The target is a TlpA family protein disulfide reductase from the Parcubacteria group, or possibly one domain of it: MRRESTITLIIFGVILLAGAWYTWYVTTLKYTEAPAVSPAVNALTVAEGERSFTDLSGNQLSLTSHAGKVLIVNSWASWSPDSTRELKTLALLAQKYANKGVFVIAINRAEPGIVAKRFLDTIGIAEDVQLVLDPSDHYYRSIGGYTMPETVFYGVSGEITHQQHGALSLEQMVAYTESALLVAP

The starting binder is a nanobody: QVQLVESGGGLVQAGGSLKVSCAASGRTSGIEAVAWFRQAPGKEREFVSGILGGILEAYADSVKGRFTISRDNTKNTVSLQMDSLKPEDTAVYYCAAARRVSNKYYKPEKYDYWGQGTQVTVSS

Predicted structure:
């Protein structure tokens, strides 16, 4: 009992020190390394960082700043329970806004291309969304993702107008898309 | 319809640089993708680089880090800056445009409009 109580106090002390260190890291160093928003208008460049994306053929993909289009970026993985419904909803959104100043991207979170392809083939997703592979998972980390899925809505000047943690209905996606279209450059 | 005209091809020594440009005219407002393809003698037309949805830049693995695609919306042009050129880059370079973006954007059959091409020759 006394030896077990001493071990318990040691373990509790280690947990408290780890928690204190993590709190200090989050509040001081992590915030210091947070993406700069200068120029604050285009969050896309900050979110992409220095790593590039790929497609299923091994082509290199890069996000760049733009004007005149709303961008919707969904972060997904095949192991997420909501992926099937969310990706199908995203395809419907892309179809609704085809040629209306909206572009929709589905970023796969660090899965091998064959796994991502197999999943998309299984659910029969439409060609209305652009598939992007992110082998390093850099995008998800750069947006501070902590749920699955994560969806970011970018205005016509590249600013984030909304970030959704978790699944969205088509009605919600439409509402956030319309809000993004209304933001002046 | 849409008409595409390439310019800027020519002869350059290996290790050199060249810029090709694609000017679009006509009903361009519905174009969602613009890409560069190339065709060497005796080979199939292959994807080089493209701009998808106006914001995704794509590069074939063979040209990544050497080629840079850019867009000038005021002139309706898409340009390809080609640096560190190699003899194997010798080809006719074609500009292509599509009204819809496809996940198979690297396939020539996904493009609705084509330019006549410009020759790029890289000597040893």
């Amino acid at each position: 009992m006394r030896r077990e109580s001493t071990i318990t106090l040691i373990i509790f002390g280690v947990i408290l020190l780890a928690g204190a260190w993590y709190t200090w890291y989050v509040t001081t160093l992590k915030y210091t390394e947070a993406p700069a928003v200068s120029p604050a208008v285009n969050a896309l460049t900050v979110a992409e960082g220095e790593r590039s994306f790929t497609d299923l053929s091994g082509n290199q993909l890069s996000l760049t700043s733009h004007a005149g289009k709303v961008l919707i970026v969904n972060s997904w993985a095949s192991w997420s329970p909501d992926s099937t419904r969310e990706l199908k909803t995203l395809a419907l959104l892309a179809q609704k806004y085809a040629n209306k100043g909206v572009f929709v991207i589905a970023i796969n979170r660090a899965e091998p291309g064959i796994v991502a392809k197999r999943f998309l083939d299984t659910i029969g997703i439409a060609e209305d969304v652009q598939l992007v592979l992110d082998p390093s998972d850099h995008y998800y980390r750069s947006i501070g993702g902590y749920t699955m899925p994560e969806t970011v809505f970018y205005g016509v000047s590249g600013e984030i107008t909304h970030q959704q943690h978790g699944a969205l209905s088509l009605e919600q996606m439409v509402a956030y898309t319309e809000s993004a279209l209304l933001v002046a450059p | 319809q849409v008409q595409l005209v390439e310019s800027g091809g020519g002869l350059v020594q290996a290790g050199g640089s060249l810029k090709v440009s694609c000017a679009a005219s006509g009903r361009t407002s519905g174009i969602e993708a613009v890409a560069w393809f190339r065709q060497a003698p005796g080979k199939e037309r292959e994807f080089v680089s493209g701009i998808l949805g106006g914001i995704l830049e794509a590069y074939a693995d063979s040209v990544k880090g050497r080629f840079t695609i850019s867009r000038d919306n005021t002139k309706n042009t898409v340009s390809l800056q080609m640096d560190s050129l190699k003899p194997e880059d010798t080809a006719v370079y074609y500009c292509a445009a599509a009204r819809r973006v496809s996940n198979k954007y690297y396939k020539p059959e996904k493009y609705d409009y084509w330019g006549q091409g410009t020759q790029v020759t890289v000597s040893s």

Residues are numbered sequentially along each chain, without an antibody numbering scheme. All structures here are computed models, and the binding outcomes are predicted from them rather than measured.

The site combines strands and loops. The nanobody's second binding loop, CDR2, pairs its backbone with that of target Gln60, Ser62 and Thr64, while its Ile55 and Leu56 meet a hydrophobic patch of target Leu63, Leu71, Phe103 and Ile105. The third loop, CDR3, hydrogen-bonds to target Asp55, Ser57 and Asn59 and to the segment from Glu127 to Leu131. Each design is made from and compared with the working design, the best so far, which is initially the starting nanobody.

The first design changes alanine 58 to phenylalanine in CDR2, where the alanine grazes target Gln60 and Leu61. The substitution is predicted to weaken binding greatly. The binder can no longer be placed reliably, perhaps because a ring does not fit beside the paired backbones.

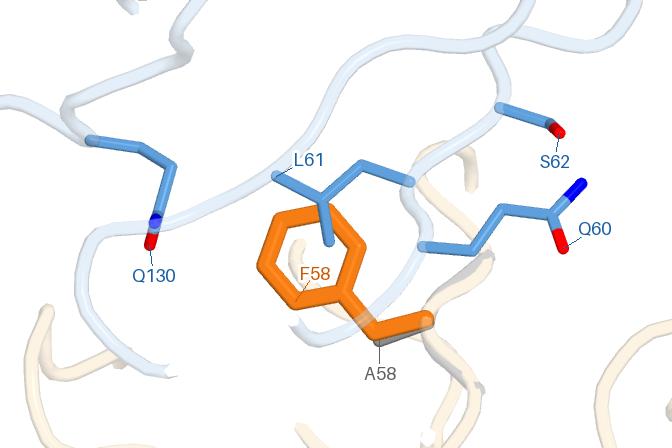
Alanine 58 to phenylalanine is overlaid on the earlier pose near target Gln60 and Leu61, with the old side chain gray, the new one orange and target residues blue. Only one of the repeated predictions is pictured each time, with dashes for its possible hydrogen bonds; some don't hold up in repeat predictions, and the text doesn't count them.

In CDR3, arginine 99 to lysine alters a residue in marginal contact with target Asn99. Predicted binding is essentially unchanged, and arginine stays. Lysine keeps both the positive charge and the faint contact.

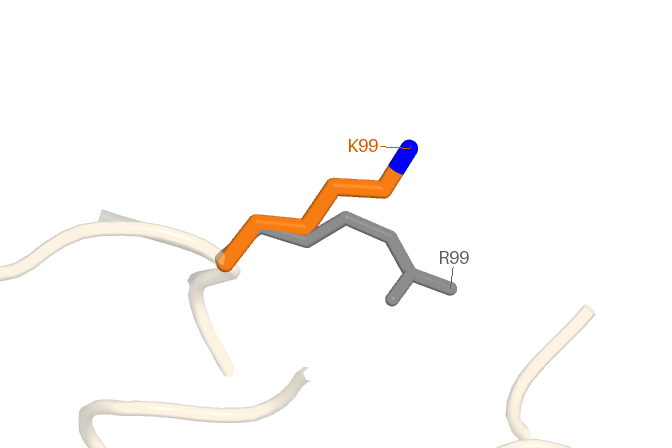
Arginine 99 to lysine is shown, with no target residue close enough to draw.

The next design combines leucine 56 to tyrosine, arginine 99 to asparagine and tyrosine 106 to methionine. Leu56 rests against target Leu63, Phe103, Ile105 and Gln130, Arg99 is peripheral, and Tyr106 hydrogen-bonds to target Ser57. The combination ranks far lower and yields no dependable complex. Crowding of the hydrophobic patch is plausible, but the effects cannot be separated.

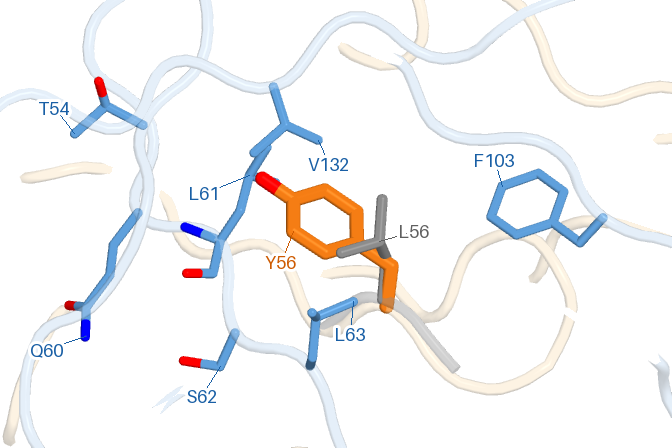
Leucine 56 to tyrosine is overlaid on the earlier pose near target Leu63 and Phe103.

Tyrosine 105 to serine replaces a CDR3 ring that lies against target Asp55 and hydrogen-bonds to it and Asn59. The result is a predicted loss. Serine, apparently too short, makes no steady contact. Binder Asn103 also loses its bonds to target Val129, Gln130 and Leu131, and new links from binder Asn103 and Lys110 to target Glu127 do not compensate.

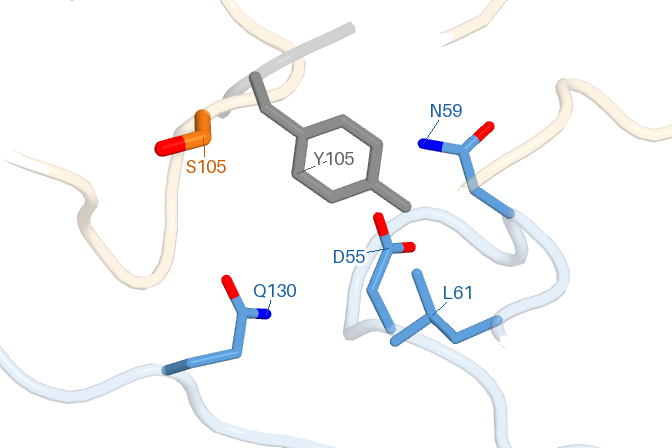
Tyrosine 105 to serine appears beside target Asp55 and Asn59.

Alanine 58 to proline, valine 101 to tyrosine and tyrosine 105 to aspartate come together, at positions beside target Leu61, Phe103 and Asp55, respectively. This design greatly underperforms in silico, with no reliable binding geometry. Proline may distort the backbone pairing, or aspartate may repel target Asp55, although neither is tested alone.

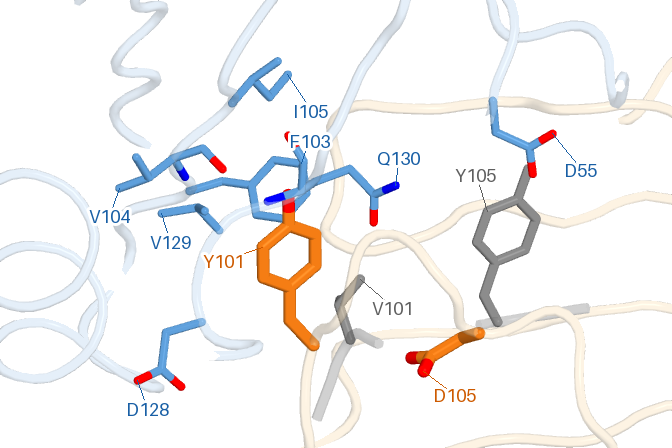
Valine 101 to tyrosine and tyrosine 105 to aspartate are overlaid on the earlier pose near target Phe103 and Asp55.

Leucine 52 to tryptophan enlarges a CDR2 residue that brushes target Phe103 and Gln130. The design ranks lower. Tryptophan makes the same light contacts, which leaves the loss unexplained.

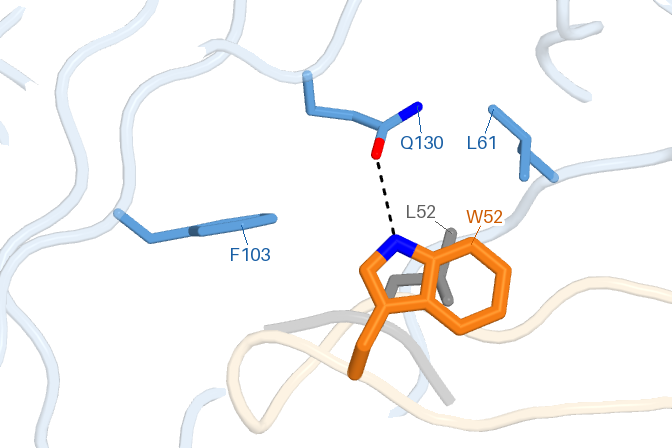
Leucine 52 to tryptophan is shown with target Leu61, Phe103 and Gln130.

Another design joins leucine 52 to tyrosine, leucine 56 to proline and tyrosine 106 to leucine. Leu52 borders the hydrophobic patch, Leu56 sits on it, and Tyr106 meets target Ser57. A large predicted loss follows, and the binder's placement becomes uncertain. Proline could cost both packing and backbone shape, though the other substitutions may contribute.

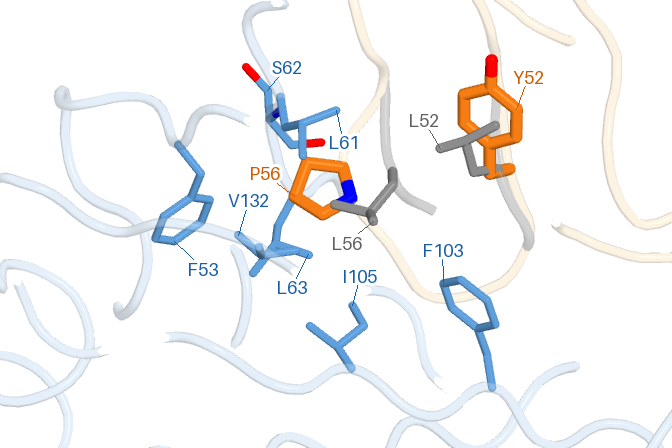
Leucine 56 to proline and leucine 52 to tyrosine are overlaid on the earlier pose near target Leu63, Phe103 and Ile105.

Alanine 58 to valine adds two methyl groups beside target Gln60 and Leu61. Binding is predicted to weaken sharply. Valine presses against Leu61, but the binder's framework residue Phe47 loses contact with target Asn59. Taken with the phenylalanine result, this suggests that position 58 has little room to spare.

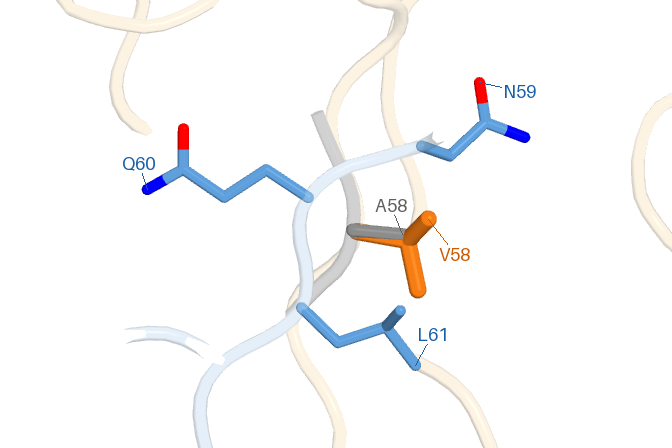
Alanine 58 to valine appears with target Asn59, Gln60 and Leu61.

Tyrosine 106 to leucine, now alone, replaces the CDR3 side chain that touches and hydrogen-bonds to target Ser57. It underperforms in silico. Leucine lies against target Asn59 instead, and binder Phe47 and Tyr105 lose their contact and hydrogen bond, respectively, with that residue. Disturbing this polar network probably outweighs a new contact between binder Ile55 and target Leu44.

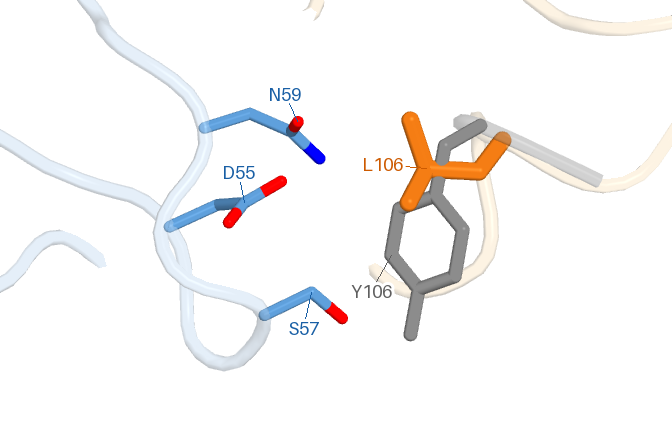
Tyrosine 106 to leucine is shown near target Asp55, Ser57 and Asn59.

Leucine 56 to glutamate introduces a charge where CDR2 meets target Leu63, Phe103 and Ile105. The predicted loss is large. The nanobody adopts a different pose, with glutamate against target Pro112 and bonded to the backbone of Gly113. The likely cause is the cost of burying a carboxylate among nonpolar side chains.

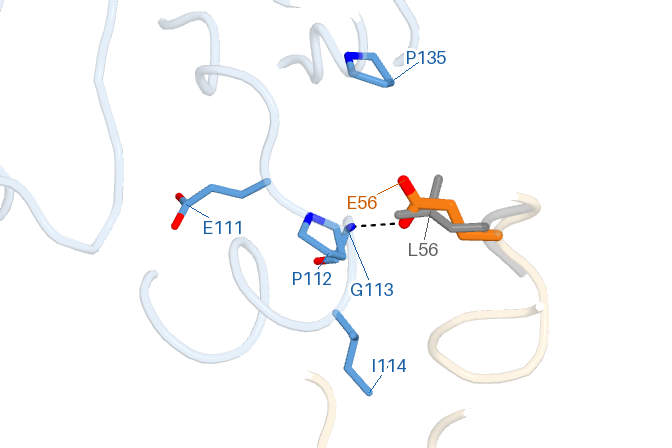
Leucine 56 to glutamate is shown near target Pro112 and Gly113, with the earlier binder overlaid on the variant's pose.

Asparagine 103 to glutamine lengthens a CDR3 residue that hydrogen-bonds to target Glu127, Val129, Gln130 and Leu131. This is predicted to strengthen binding, and the variant becomes the working design. Glutamine lies against Glu127 and Leu131. Elsewhere, the backbone of binder Gly53 bonds to target Lys69, and binder Lys110 forms a salt bridge with target Glu127, so the benefit may come from a broader settling of the interface.

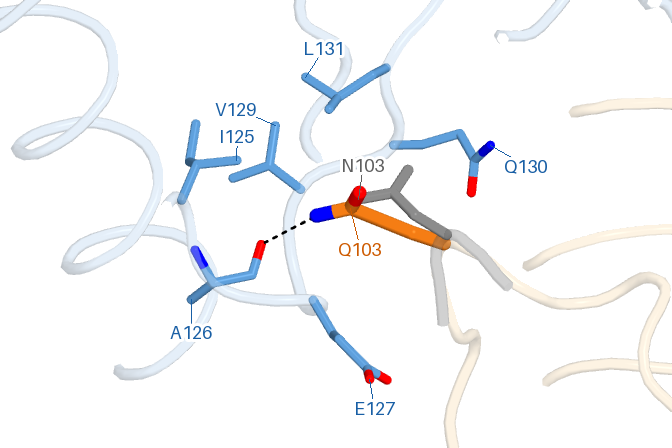
Asparagine 103 to glutamine appears beside target Glu127, Val129, Gln130 and Leu131.

On this background, alanine 58 to phenylalanine is repeated, with the alanine still skimming target Gln60 and Leu61. The design ranks far lower and has no trustworthy pose. The change in CDR3 seems not to have made room here.

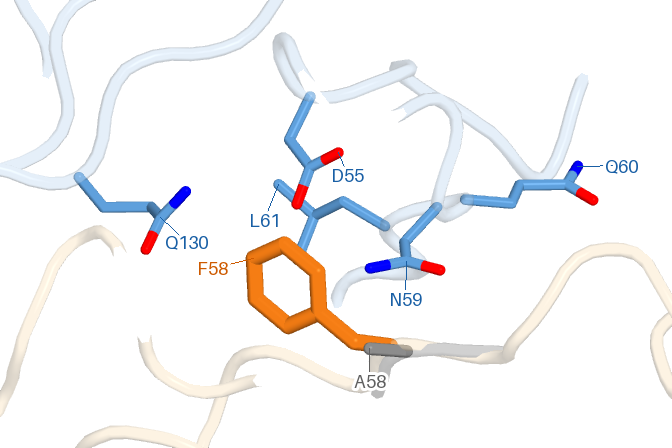
Alanine 58 to phenylalanine is shown with target Asn59, Gln60 and Leu61.

Arginine 99 to asparagine, by itself, removes a charge from the CDR3 position that grazes target Asn99. It brings a predicted gain and is carried forward. The new residue hydrogen-bonds to target Asn99 through a backbone group. Since lysine made no difference, a shorter, neutral side chain may be what helps the loop settle.

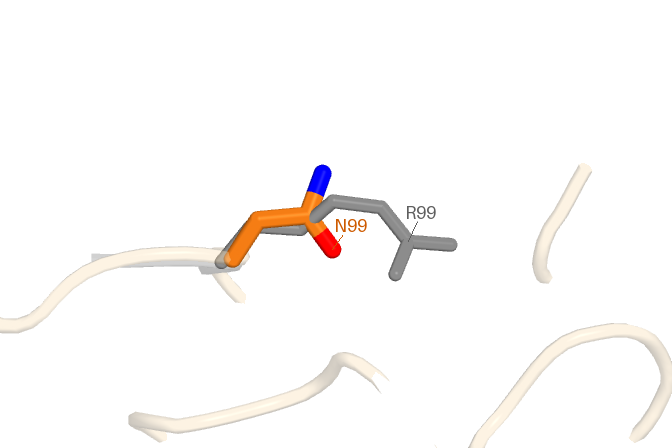
Arginine 99 to asparagine is shown, with no target residue near enough to include.

Glycine 53 to proline, alanine 58 to phenylalanine and glutamine 103 to asparagine are then combined. Gly53 bonds to target Lys69, Ala58 lies near target Leu61, and Gln103 contacts target Glu127 and Leu131. Predicted binding weakens greatly, and no clear pose emerges. Phenylalanine 58 could suffice to explain this, given its behavior alone.

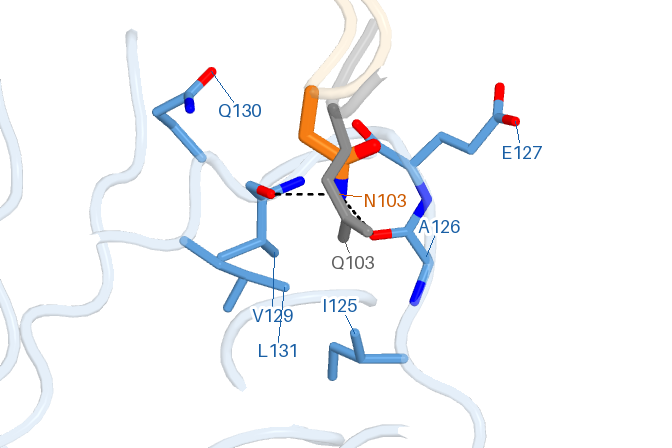
Glutamine 103 to asparagine appears near target Glu127 and Leu131.

A further design makes isoleucine 55 to valine, tyrosine 59 to phenylalanine and glutamine 103 to asparagine. Ile55 contacts target Thr64, Leu71 and Phe103, while Tyr59 and Gln103 pair backbones with target Gln60 and Glu127, respectively. It outperforms the working design in silico and replaces it. Val55 adds contact with target Ala67 and further bonding to Thr64, and Phe59 preserves the pairing, which needs no hydroxyl. Asn103 keeps glutamine's contacts, touches target Gln130 and bonds to the backbones of Ala126 and Val129. A closer fit seems likely, but no substitution can take sole credit, especially as glutamine earlier ranked above asparagine.

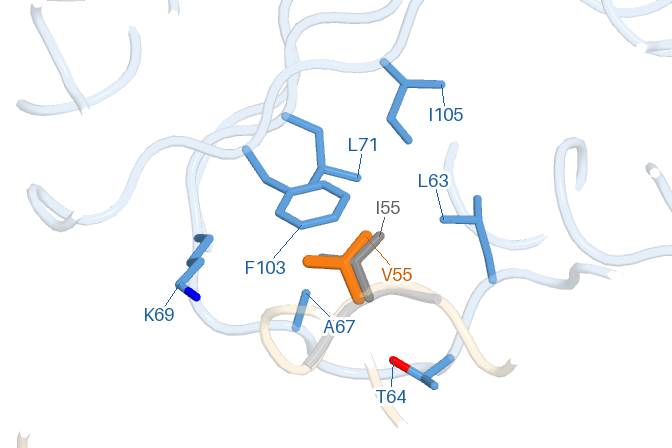
Isoleucine 55 to valine is shown among target Thr64, Ala67, Leu71 and Phe103.

Glycine 53 to proline and alanine 58 to phenylalanine next accompany phenylalanine 59 to tyrosine, at CDR2 positions that meet target Lys69, Leu61 and Gln60, respectively. The outcome is a large predicted loss, without a credible complex. Bulk at position 58 is again the suspect, leaving proline's own effect unknown.

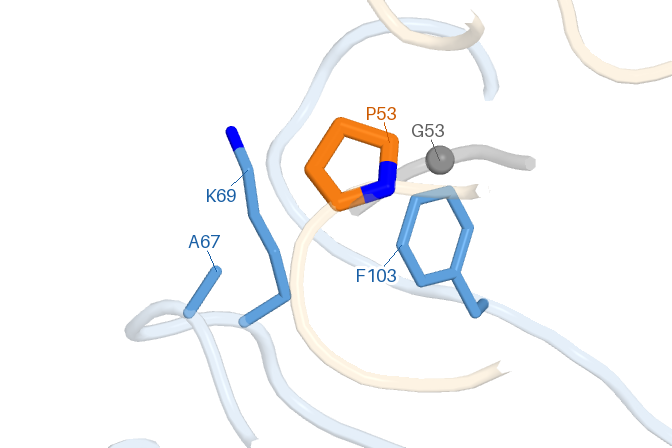
Glycine 53 to proline appears with target Ala67, Lys69 and Phe103.

Valine 101 to serine puts a polar group where CDR3 leans on target Phe103. The ranking holds about level, so valine stays. Serine only brushes target Phe103, Glu127 and Asp128. Binder Glu32 now reaches target Asn99, and binder Lys104 replaces Ser102 against target Glu127, adjustments that may offset the lost packing.

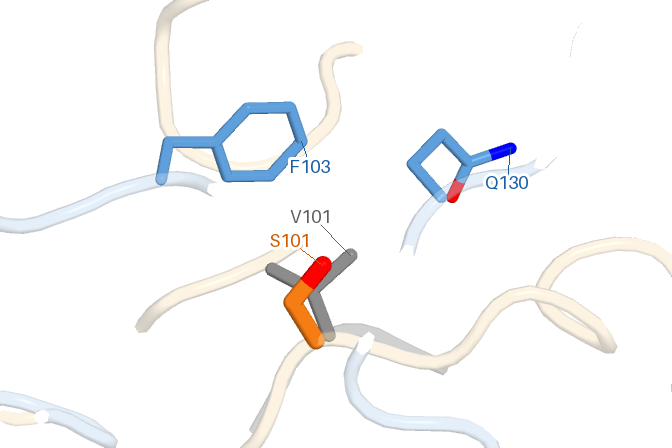
Valine 101 to serine is shown beside target Phe103 and Gln130.

Within CDR3, asparagine 103 to glycine is combined with tyrosine 105 to tryptophan and lysine 110 to arginine. Asn103 engages the target segment from Ala126 to Leu131, Tyr105 bonds to target Asp55 and Asn59, and Lys110 pairs with target Glu127. The design ranks far lower and cannot be positioned with confidence. Glycine may loosen the loop and tryptophan lacks tyrosine's hydroxyl, but the individual effects are unresolved.

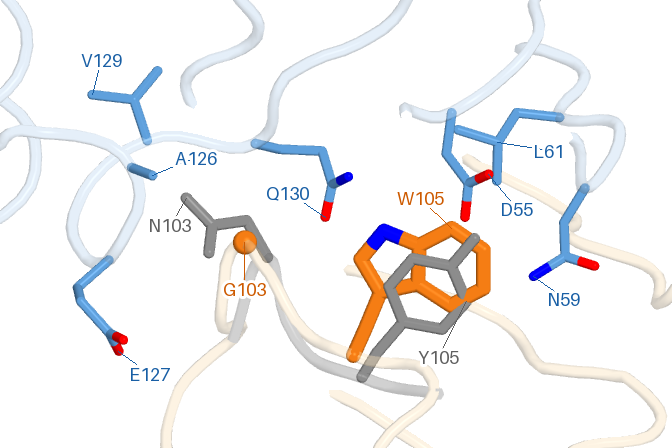
Asparagine 103 to glycine and tyrosine 105 to tryptophan appear with target Asp55, Asn59, Glu127 and Val129.

The best design overall carries isoleucine 55 to valine, tyrosine 59 to phenylalanine and arginine 99 to asparagine, with position 103 back at asparagine. It ranks far higher than the starting nanobody, and its interface is modeled with confidence.

Its sequence is: QVQLVESGGGLVQAGGSLKVSCAASGRTSGIEAVAWFRQAPGKEREFVSGILGGVLEAFADSVKGRFTISRDNTKNTVSLQMDSLKPEDTAVYYCAAANRVSNKYYKPEKYDYWGQGTQVTVSS

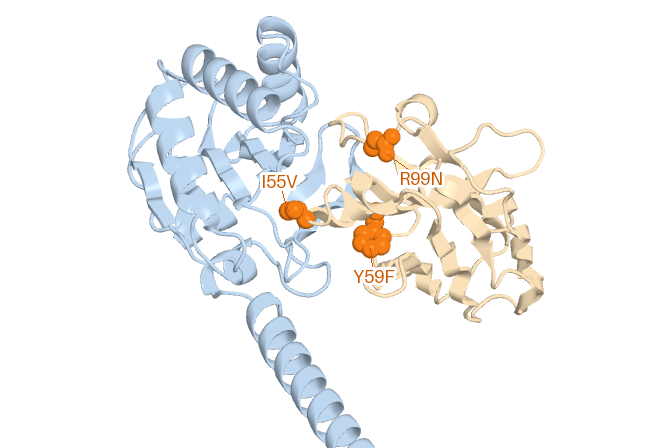
The final complex shows the target in pale blue and the binder in pale orange, with side chains that differ from the start as orange spheres.

Against this target, the predictions favor a CDR2 whose backbone at positions 55, 57 and 59 pairs with target Thr64, Ser62 and Gln60. Aliphatic side chains at 55 and 56, valine and leucine in the best design, cover the hydrophobic patch around target Phe103, while position 58 stays as small as alanine. In CDR3, they favor asparagine over a long basic residue at 99, an amide at 103 against target Glu127 to Leu131, and tyrosines at 105 and 106 to reach target Asp55, Asn59 and Ser57. Position 101 accepts valine or serine, and salt bridges from binder Glu32, Arg100 and Lys110 to target Lys69, Asp128 and Glu127 round out the modeled interface. The predictions argue against added bulk at 58, a negative charge at 56, tryptophan at 52, and smaller replacements for the tyrosines at 105 and 106.